# Fitting a nanobody to a DUF86 protein surface

A helical protein surface that mixes nonpolar and charged side chains poses a double problem. A binder has to cover the nonpolar groups closely while giving new partners to any polar groups it separates from water. Here that surface belongs to a DUF86 domain-containing protein from the PVC group, and the binder is a nanobody (VHH). All structures and outcomes below are computed predictions, with no experiment behind them.

Target sequence: MSERSSAVLIEDMREALQKIFVYTEGLSEKDFLSNEMVIDAVLRNFEVLGEAASKLPDGLKSEHNAIEWHKLIGIRNRPIHGYFGVSSAIVWQTISNDLPIVREQLEHLA

Starting nanobody: QVQLVESGGGLVQAGDSLRLACAASGITDDILNTGWFRQAPGKEREYIARINTFLGLTYYADSVKGRYTISRDNAKNTAYLQMNSLKPEDTANYYCAANLAGRGGYFDEDNVYWGQGTQVTVSS

This is the structural model for those sequences.
Amino acid sequence: MSERSSAVLIEDMREALQKIFVYTEGLSEKDFLSNEMVIDAVLRNFEVLGEAASKLPDGLKSEHNAIEWHKLIGIRNRPIHGYFGVSSAIVWQTISNDLPIVREQLEHLA
Amino acid sequence: QVQLVESGGGLVQAGDSLRLACAASGITDDILNTGWFRQAPGKEREYIARINTFLGLTYYADSVKGRYTISRDNAKNTAYLQMNSLKPEDTANYYCAANLAGRGGYFDEDNVYWGQGTQVTVSS
């Protein structure tokens, strides 16, 4: 496992988060809930985030244990793809209120 | 619309563990957070933990951090509170709470559903 592999994975995580924020920028909750394409793009980027986190070396994750790594990795196993109406409001409020904490945590990685 | 039923309370000795469960039923599609509060006799209700239903991010009051763990089984619409190293000071009526997405703030009076409570008594 090379330094390049970890750096690429960290960049993939940061890019996935950036895409989520970019895709939702300027939207109201009502706009988001009515836009199936944006919802799908957001959900895909959550999956990318979790997959990249799953591949990071355990040593790196141990050094940054304030991050709930198992929760980020677990996103891959929490499909909301069959539950867009009600789940979309939950997704929106999570992006708005909780996800900035995750972004801040990832900015402090290597 | 949403009904919460707690279980798992009881009488235990200091140092013991207990696991509380909170089963949600009814129209549960919009539950954003499930949390736990407790109220000891003569005291105000204390917020102790919550879990987000989408990412599973967790939050703990300082008084229980490191001793309590909140978790959720999304398939069963059930949240759990694992309580370890219990102290007599943890004696209280424990209430499950839920708030819905698209409403006011987290667990505000207008955006909270309460369970009926389950008593935990920790003897010395």

Residues are numbered sequentially along each chain rather than by an antibody scheme. Mutations are always in the nanobody, in its binding loops CDR1, CDR2 and CDR3. Each variant is compared with the parent, the best design so far. The first parent is the starting nanobody, which has no reliable placement on the target.

## 1. I51L/L55N

The CDR2 pair I51L/L55N underperforms in silico. It changes the branching of one aliphatic side chain and replaces another with a polar amide. Neither parent nor variant is reliably placed, so contacts cannot explain the result.

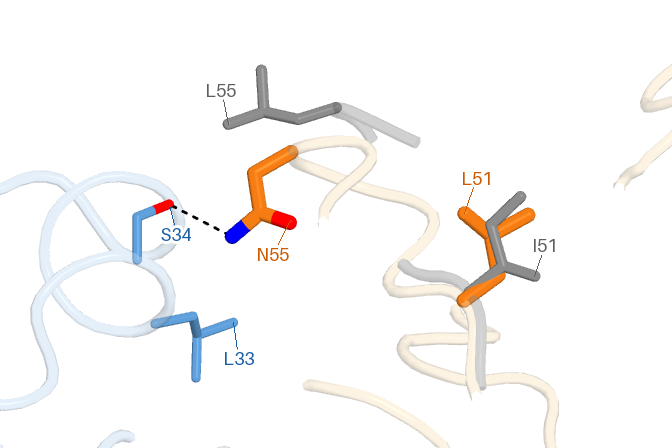
I51L/L55N near target L33 and S34, with the parent laid onto the variant's pose, old side chains in gray, new ones in orange and target residues in blue. Here and below, any dashes link polar atoms that lie close in one sampled model; only those that persist from model to model count as bonds in the text.

## 2. F54I/L57T

With F54I/L57T, predicted binding is weaker. CDR2 gives up an aromatic ring and trades a leucine for a smaller, more polar residue. The loss of nonpolar surface may matter, but there is no dependable complex in which to check that.

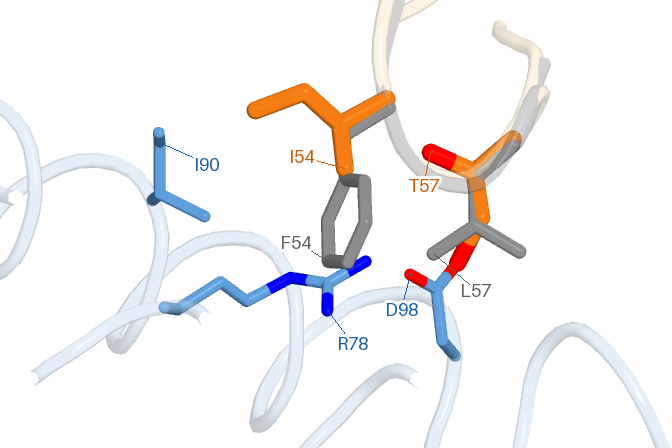
F54I/L57T with target R78, I90 and D98, the parent laid onto the variant's pose.

## 3. N52E

N52E is predicted to be harmful. It turns a short, neutral CDR2 amide into a longer carboxylate that cannot donate hydrogen bonds. The placement stays uncertain, as does the cause, and the starting design remains the parent.

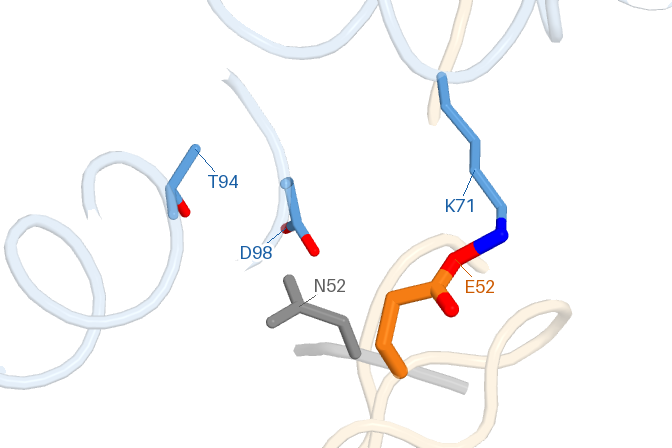
N52E with target K71, T94 and D98.

## 4. N99L

N99L outperforms the parent in silico and is carried forward. With leucine in place of an amide in CDR3, the nanobody now adopts a well-defined pose. Binder L99 itself only grazes target N97, which hardly accounts for the gain, so it may act through the shape of the loop.

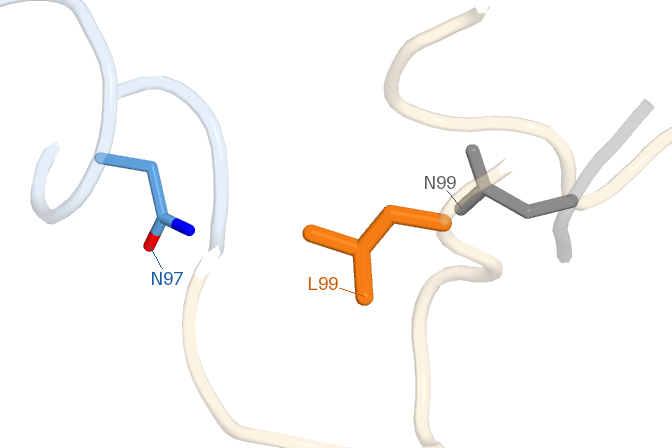
N99L beside target N97.

## 5. I51Y/G105Y

Predicted binding is much weaker with I51Y/G105Y. In the parent, binder I51 lightly brushes target K71, and the backbone of G105 in CDR3 hydrogen-bonds to target N97. The variant loses its defined pose. Either ring could crowd its surroundings, and replacing glycine may also restrict the backbone, but the two effects are not separated.

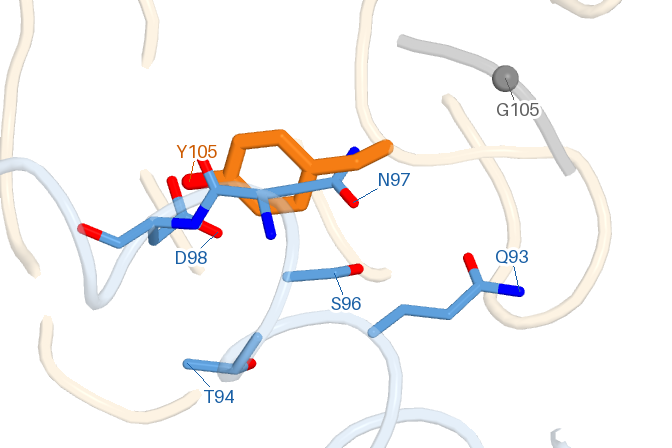
G105Y laid onto the parent's pose, near target Q93, N97 and D98.

## 6. R50S

R50S underperforms in silico by a wide margin. Binder R50, in CDR2, forms a salt bridge with target D98, and serine has neither the charge nor the reach to replace it. The nanobody is no longer reliably placed, which suggests that this charge pair anchors the interface.

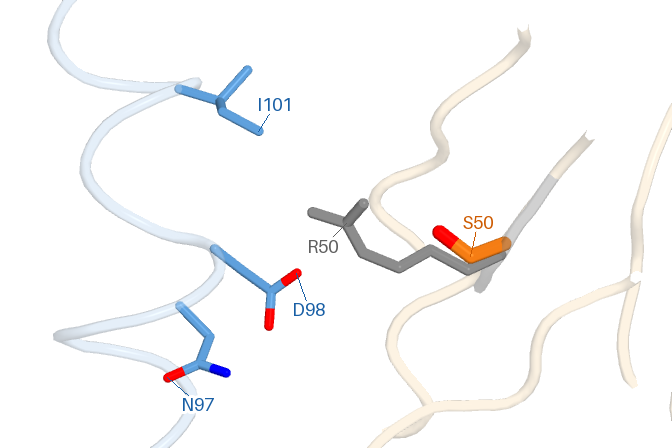
R50S laid onto the parent's pose, near target N97, D98 and I101.

## 7. Y106T

For Y106T, predicted binding is weaker. The CDR3 tyrosine lies against target N97, and with the smaller threonine the pose becomes uncertain. This particular parent may depend on the ring's contact to stay in position.

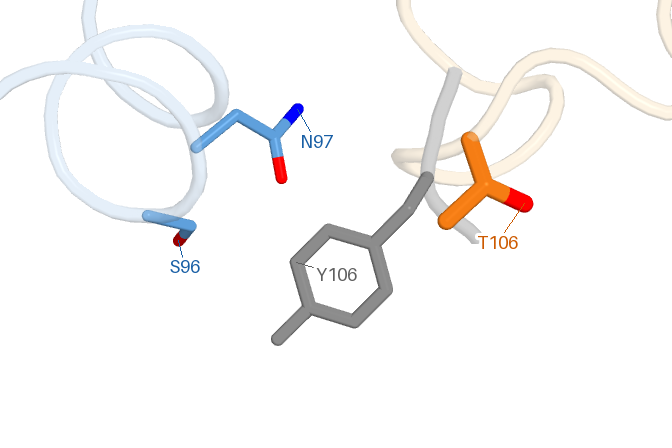
Y106T with target S96 and N97.

## 8. L55I

L55I is predicted to be harmless, performing about as well as the parent. Binder L55 rests against target F46, I75 and T94, and the equally nonpolar isoleucine keeps the latter two contacts.

Elsewhere, binder L32 gains contact with target A89, and binder L57 with target D98 and V102, while binder Y59 loses its hold on target D98 and I101. These shifts appear to cancel, and the parent is unchanged.

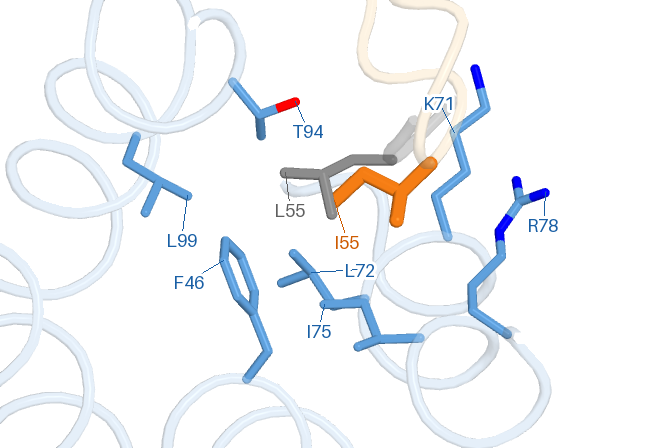
L55I among target F46, K71, I75 and T94.

## 9. Y106D

The Y106D variant underperforms in silico. The ring that meets target N97 gives way to a short carboxylate, and the defined pose disappears. Since neutral threonine has a similar effect on this parent, loss of the ring is a simpler explanation than the added charge.

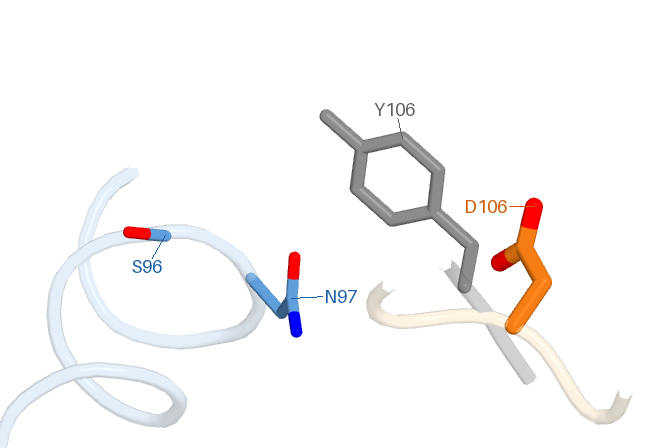
Y106D with target S96 and N97.

## 10. G105N

G105N is predicted to be harmful. Binder G105 hydrogen-bonds to target N97 through its backbone, and with asparagine here the complex has no dependable arrangement. As with the tyrosine in variant 5, a side chain may either not fit or disfavor the loop shape that presents this bond.

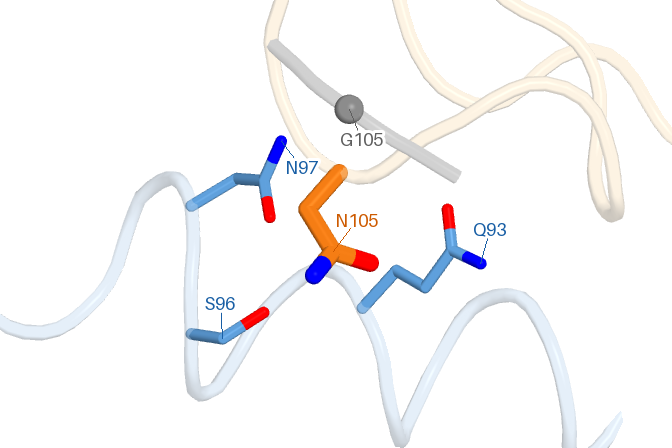
G105N laid onto the parent's pose, near target Q93, S96 and N97.

## 11. L32S/L55I

With L32S/L55I, predicted binding is much stronger, and both mutations join N99L in the parent. In CDR1, S32 keeps leucine's contacts with target I90 and Q93 and adds a hydrogen bond to Q93. Binder I55 stays against target I75 and T94 and trades target F46 for K71.

The backbone of binder T53 also gains a hydrogen bond to target R78, and binder L99 settles against target Q93. In exchange, binder T58 loses its packing against target E68, and binder Y59 its bond to the backbone of target D98.

L55I alone makes little difference in variant 8, so the gain points to L32S, possibly in cooperation with I55. A small hydroxyl side chain plausibly suits the amide of target Q93 better than leucine does.

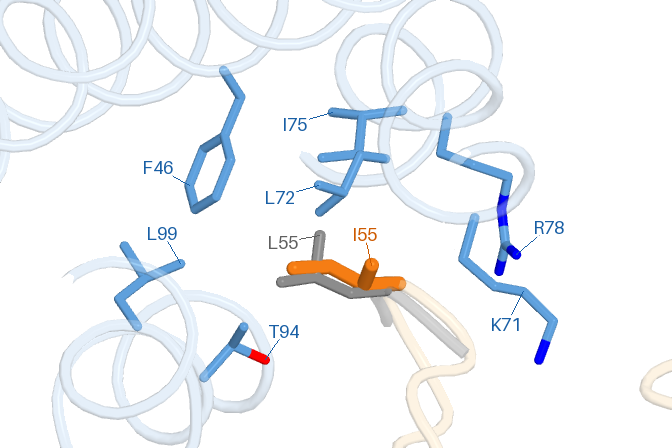
L55I with target F46, K71, I75, R78 and T94.

## 12. D30N/A101V

D30N/A101V underperforms in silico. In CDR1, D30 just reaches target I90, whereas N30 makes no consistent contact. In CDR3, V101 meets target A89 and I90 as alanine does.

Binder R50 gains a bond to the backbone of target N97, but binder S32 loses contact with target I90, and binder T53 its bond to target R78. The bulkier valine may push the loops outward, although D30N could share the responsibility.

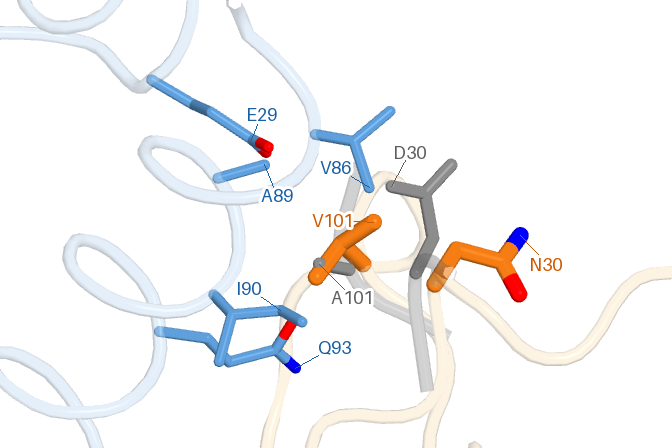
D30N/A101V with target A89, I90 and Q93.

## 13. A101L

A101L is predicted to be very harmful. Leucine keeps alanine's contacts with target A89 and I90 and extends to Q93. Around it, however, binder S32, L99 and Y106 lose their packing against target I90, Q93 and N97, respectively. The larger side chain seems to act as a wedge, gaining contact at its neighbors' expense, which also fits the valine result.

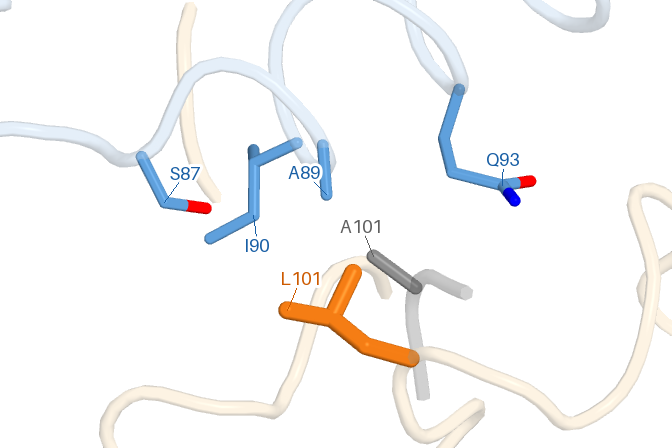
A101L with target S87, A89, I90 and Q93.

## 14. S32L/G102S

S32L/G102S makes predicted binding far weaker. Binder L32 touches target A89, I90 and Q93 but lacks serine's hydrogen bond to Q93. In CDR3, the backbone bond from G102 to target E29 disappears, and S102 finds no lasting partner.

The bond from binder T53 to target R78 also goes, as do the contacts of binder I55 with target K71 and T94. New contacts from binder R50, F54 and L57 evidently do not compensate. The result agrees with a preference for S32, though G102S may contribute.

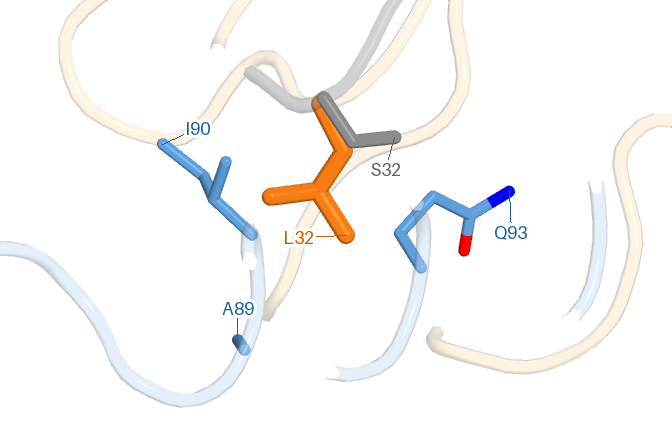
S32L with target A89, I90 and Q93.

## 15. N52D/F54H

In silico, N52D/F54H underperforms severely. Binder N52 hydrogen-bonds to target T94 and D98. Binder F54 nestles among target F46, R78, V91 and T94, with its backbone bonded to R78. The variant cannot be placed reliably.

Aspartate would bring a negative charge next to target D98, and histidine would offer a smaller, more polar ring to a largely nonpolar patch. Either could explain the loss.

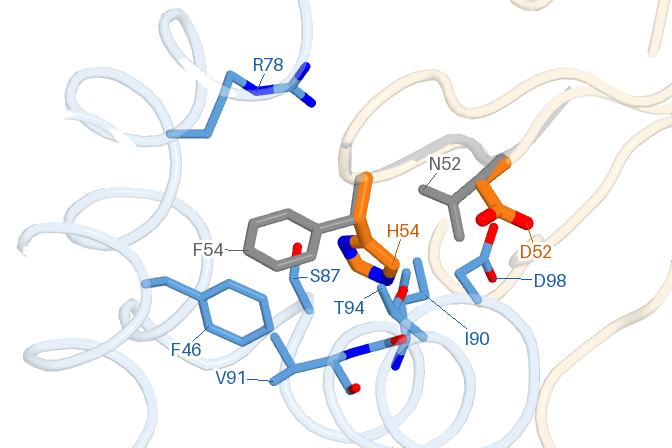
N52D/F54H laid onto the parent's pose, near target F46, R78, V91, T94 and D98.

## 16. L57Q/T58L

L57Q/T58L is predicted to be strongly harmful. Both CDR2 residues engage target E68 in the parent: L57 lies against it, while T58 forms backbone and side-chain hydrogen bonds to it. The variant has no settled pose. Leucine cannot replace threonine's hydroxyl, which is a plausible cause, but L57Q may also disturb the packing.

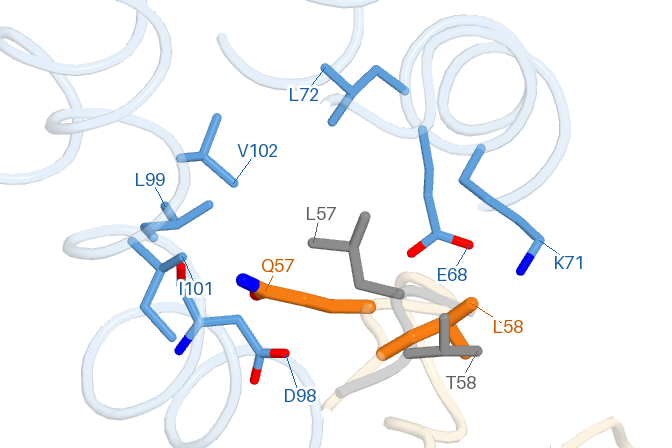
L57Q/T58L laid onto the parent's pose, near target E68, K71 and L72.

## 17. D29Y

D29Y leaves predicted binding essentially unchanged. In CDR1, D29 has only a glancing contact with target I90, whereas tyrosine leans on target S87. Binder T58 also regains packing against target E68. These additions bring no clear benefit, and the mutation is not kept.

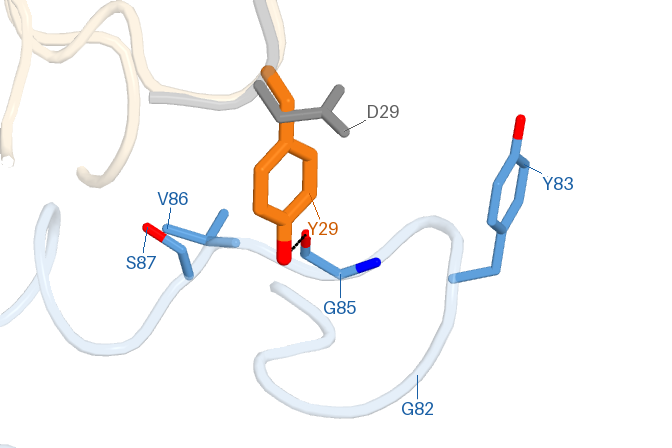
D29Y with target Y83, V86 and S87.

## 18. D29F/I55W

D29F/I55W greatly underperforms in silico. In the parent, binder D29 is marginal to the interface, while I55 fits against target K71, I75 and T94. The variant loses its defined placement. Because binder position 29 tolerates the similar tyrosine, an oversized tryptophan at 55 is the likelier cause, although it is not tested alone.

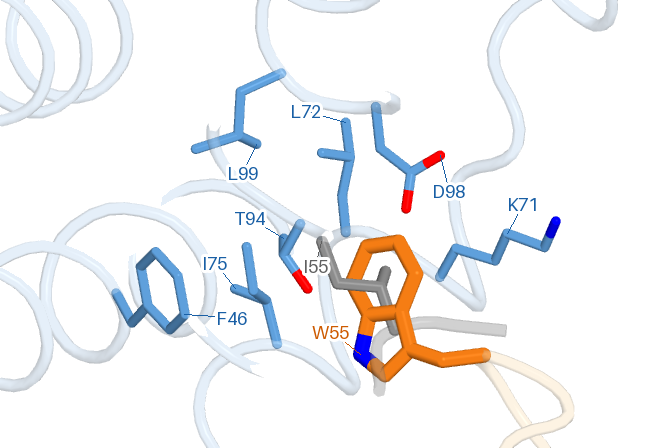
I55W among target F46, K71, I75 and T94.

## 19. T53V/Y106T

T53V/Y106T is predicted to be helpful, and both mutations are kept. In CDR2, valine replaces threonine's hydroxyl with a methyl group and preserves the backbone bond to target R78. Binder T106 only skims target N97, where tyrosine makes fuller contact, and binder I55 loses contact with target K71.

These contacts do not explain the gain. Y106T underperforms in variant 7, so either T53V outweighs its cost or the parent carrying L32S/L55I depends less on the ring.

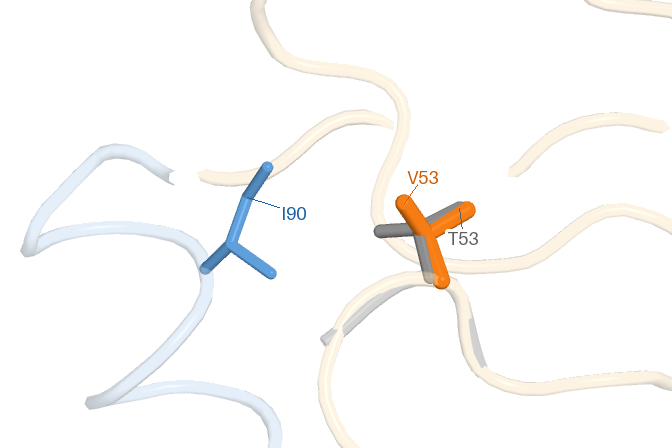
T53V beside target I90.

## The resulting design

The best design carries L32S/T53V/L55I/N99L/Y106T. It far outperforms the starting nanobody in silico, and its interface is predicted with confidence.

Final sequence: QVQLVESGGGLVQAGDSLRLACAASGITDDISNTGWFRQAPGKEREYIARINVFIGLTYYADSVKGRYTISRDNAKNTAYLQMNSLKPEDTANYYCAALLAGRGGTFDEDNVYWGQGTQVTVSS

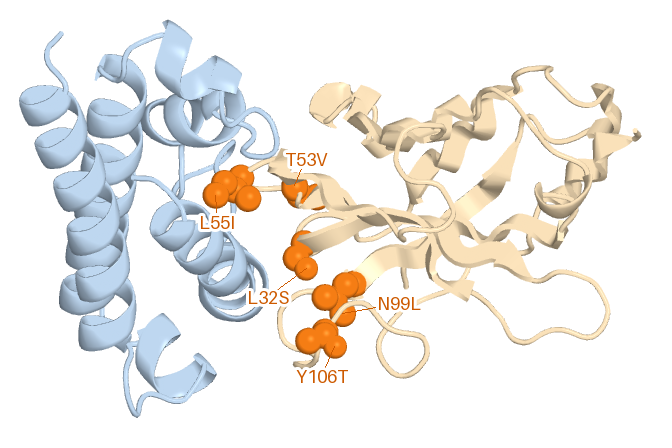
The whole final complex, with the target in pale blue, the nanobody in pale orange and the side chains that differ from the start as orange spheres.

## What this target wants from a binder

The predictions favor an interface carried mainly by CDR2. Its nonpolar center is an aromatic binder F54 against target F46, V86, V91 and T94, plus a medium-sized aliphatic residue at binder position 55 against target I75 and T94.

Around that center, the target's acidic residues favor positive charge and hydrogen-bond donors. Target D98 takes a salt bridge from binder R50 and hydrogen bonds from binder N52 and Y59, while target E68 pairs with binder T58. The backbone helps too, linking binder V53 and F54 to target R78, and binder G56 to target K71.

Along the target helix from A89 to N97, the predictions favor small binder residues: serine at 32 to bond with target Q93, alanine at 101 against target A89 and I90, and glycine at 105 for the backbone bond to target N97. Leucine is preferred to asparagine at binder position 99, while V53 and T106 are supported only as a pair.

The predictions argue against removing the charge at binder position 50, placing an acid at 52, or enlarging 101 or 105. Less directly, paired mutations caution against tryptophan at 55, replacing F54, or losing the hydroxyl at 58. An added contact is not enough on its own, and it can be costly when neighboring residues lose theirs.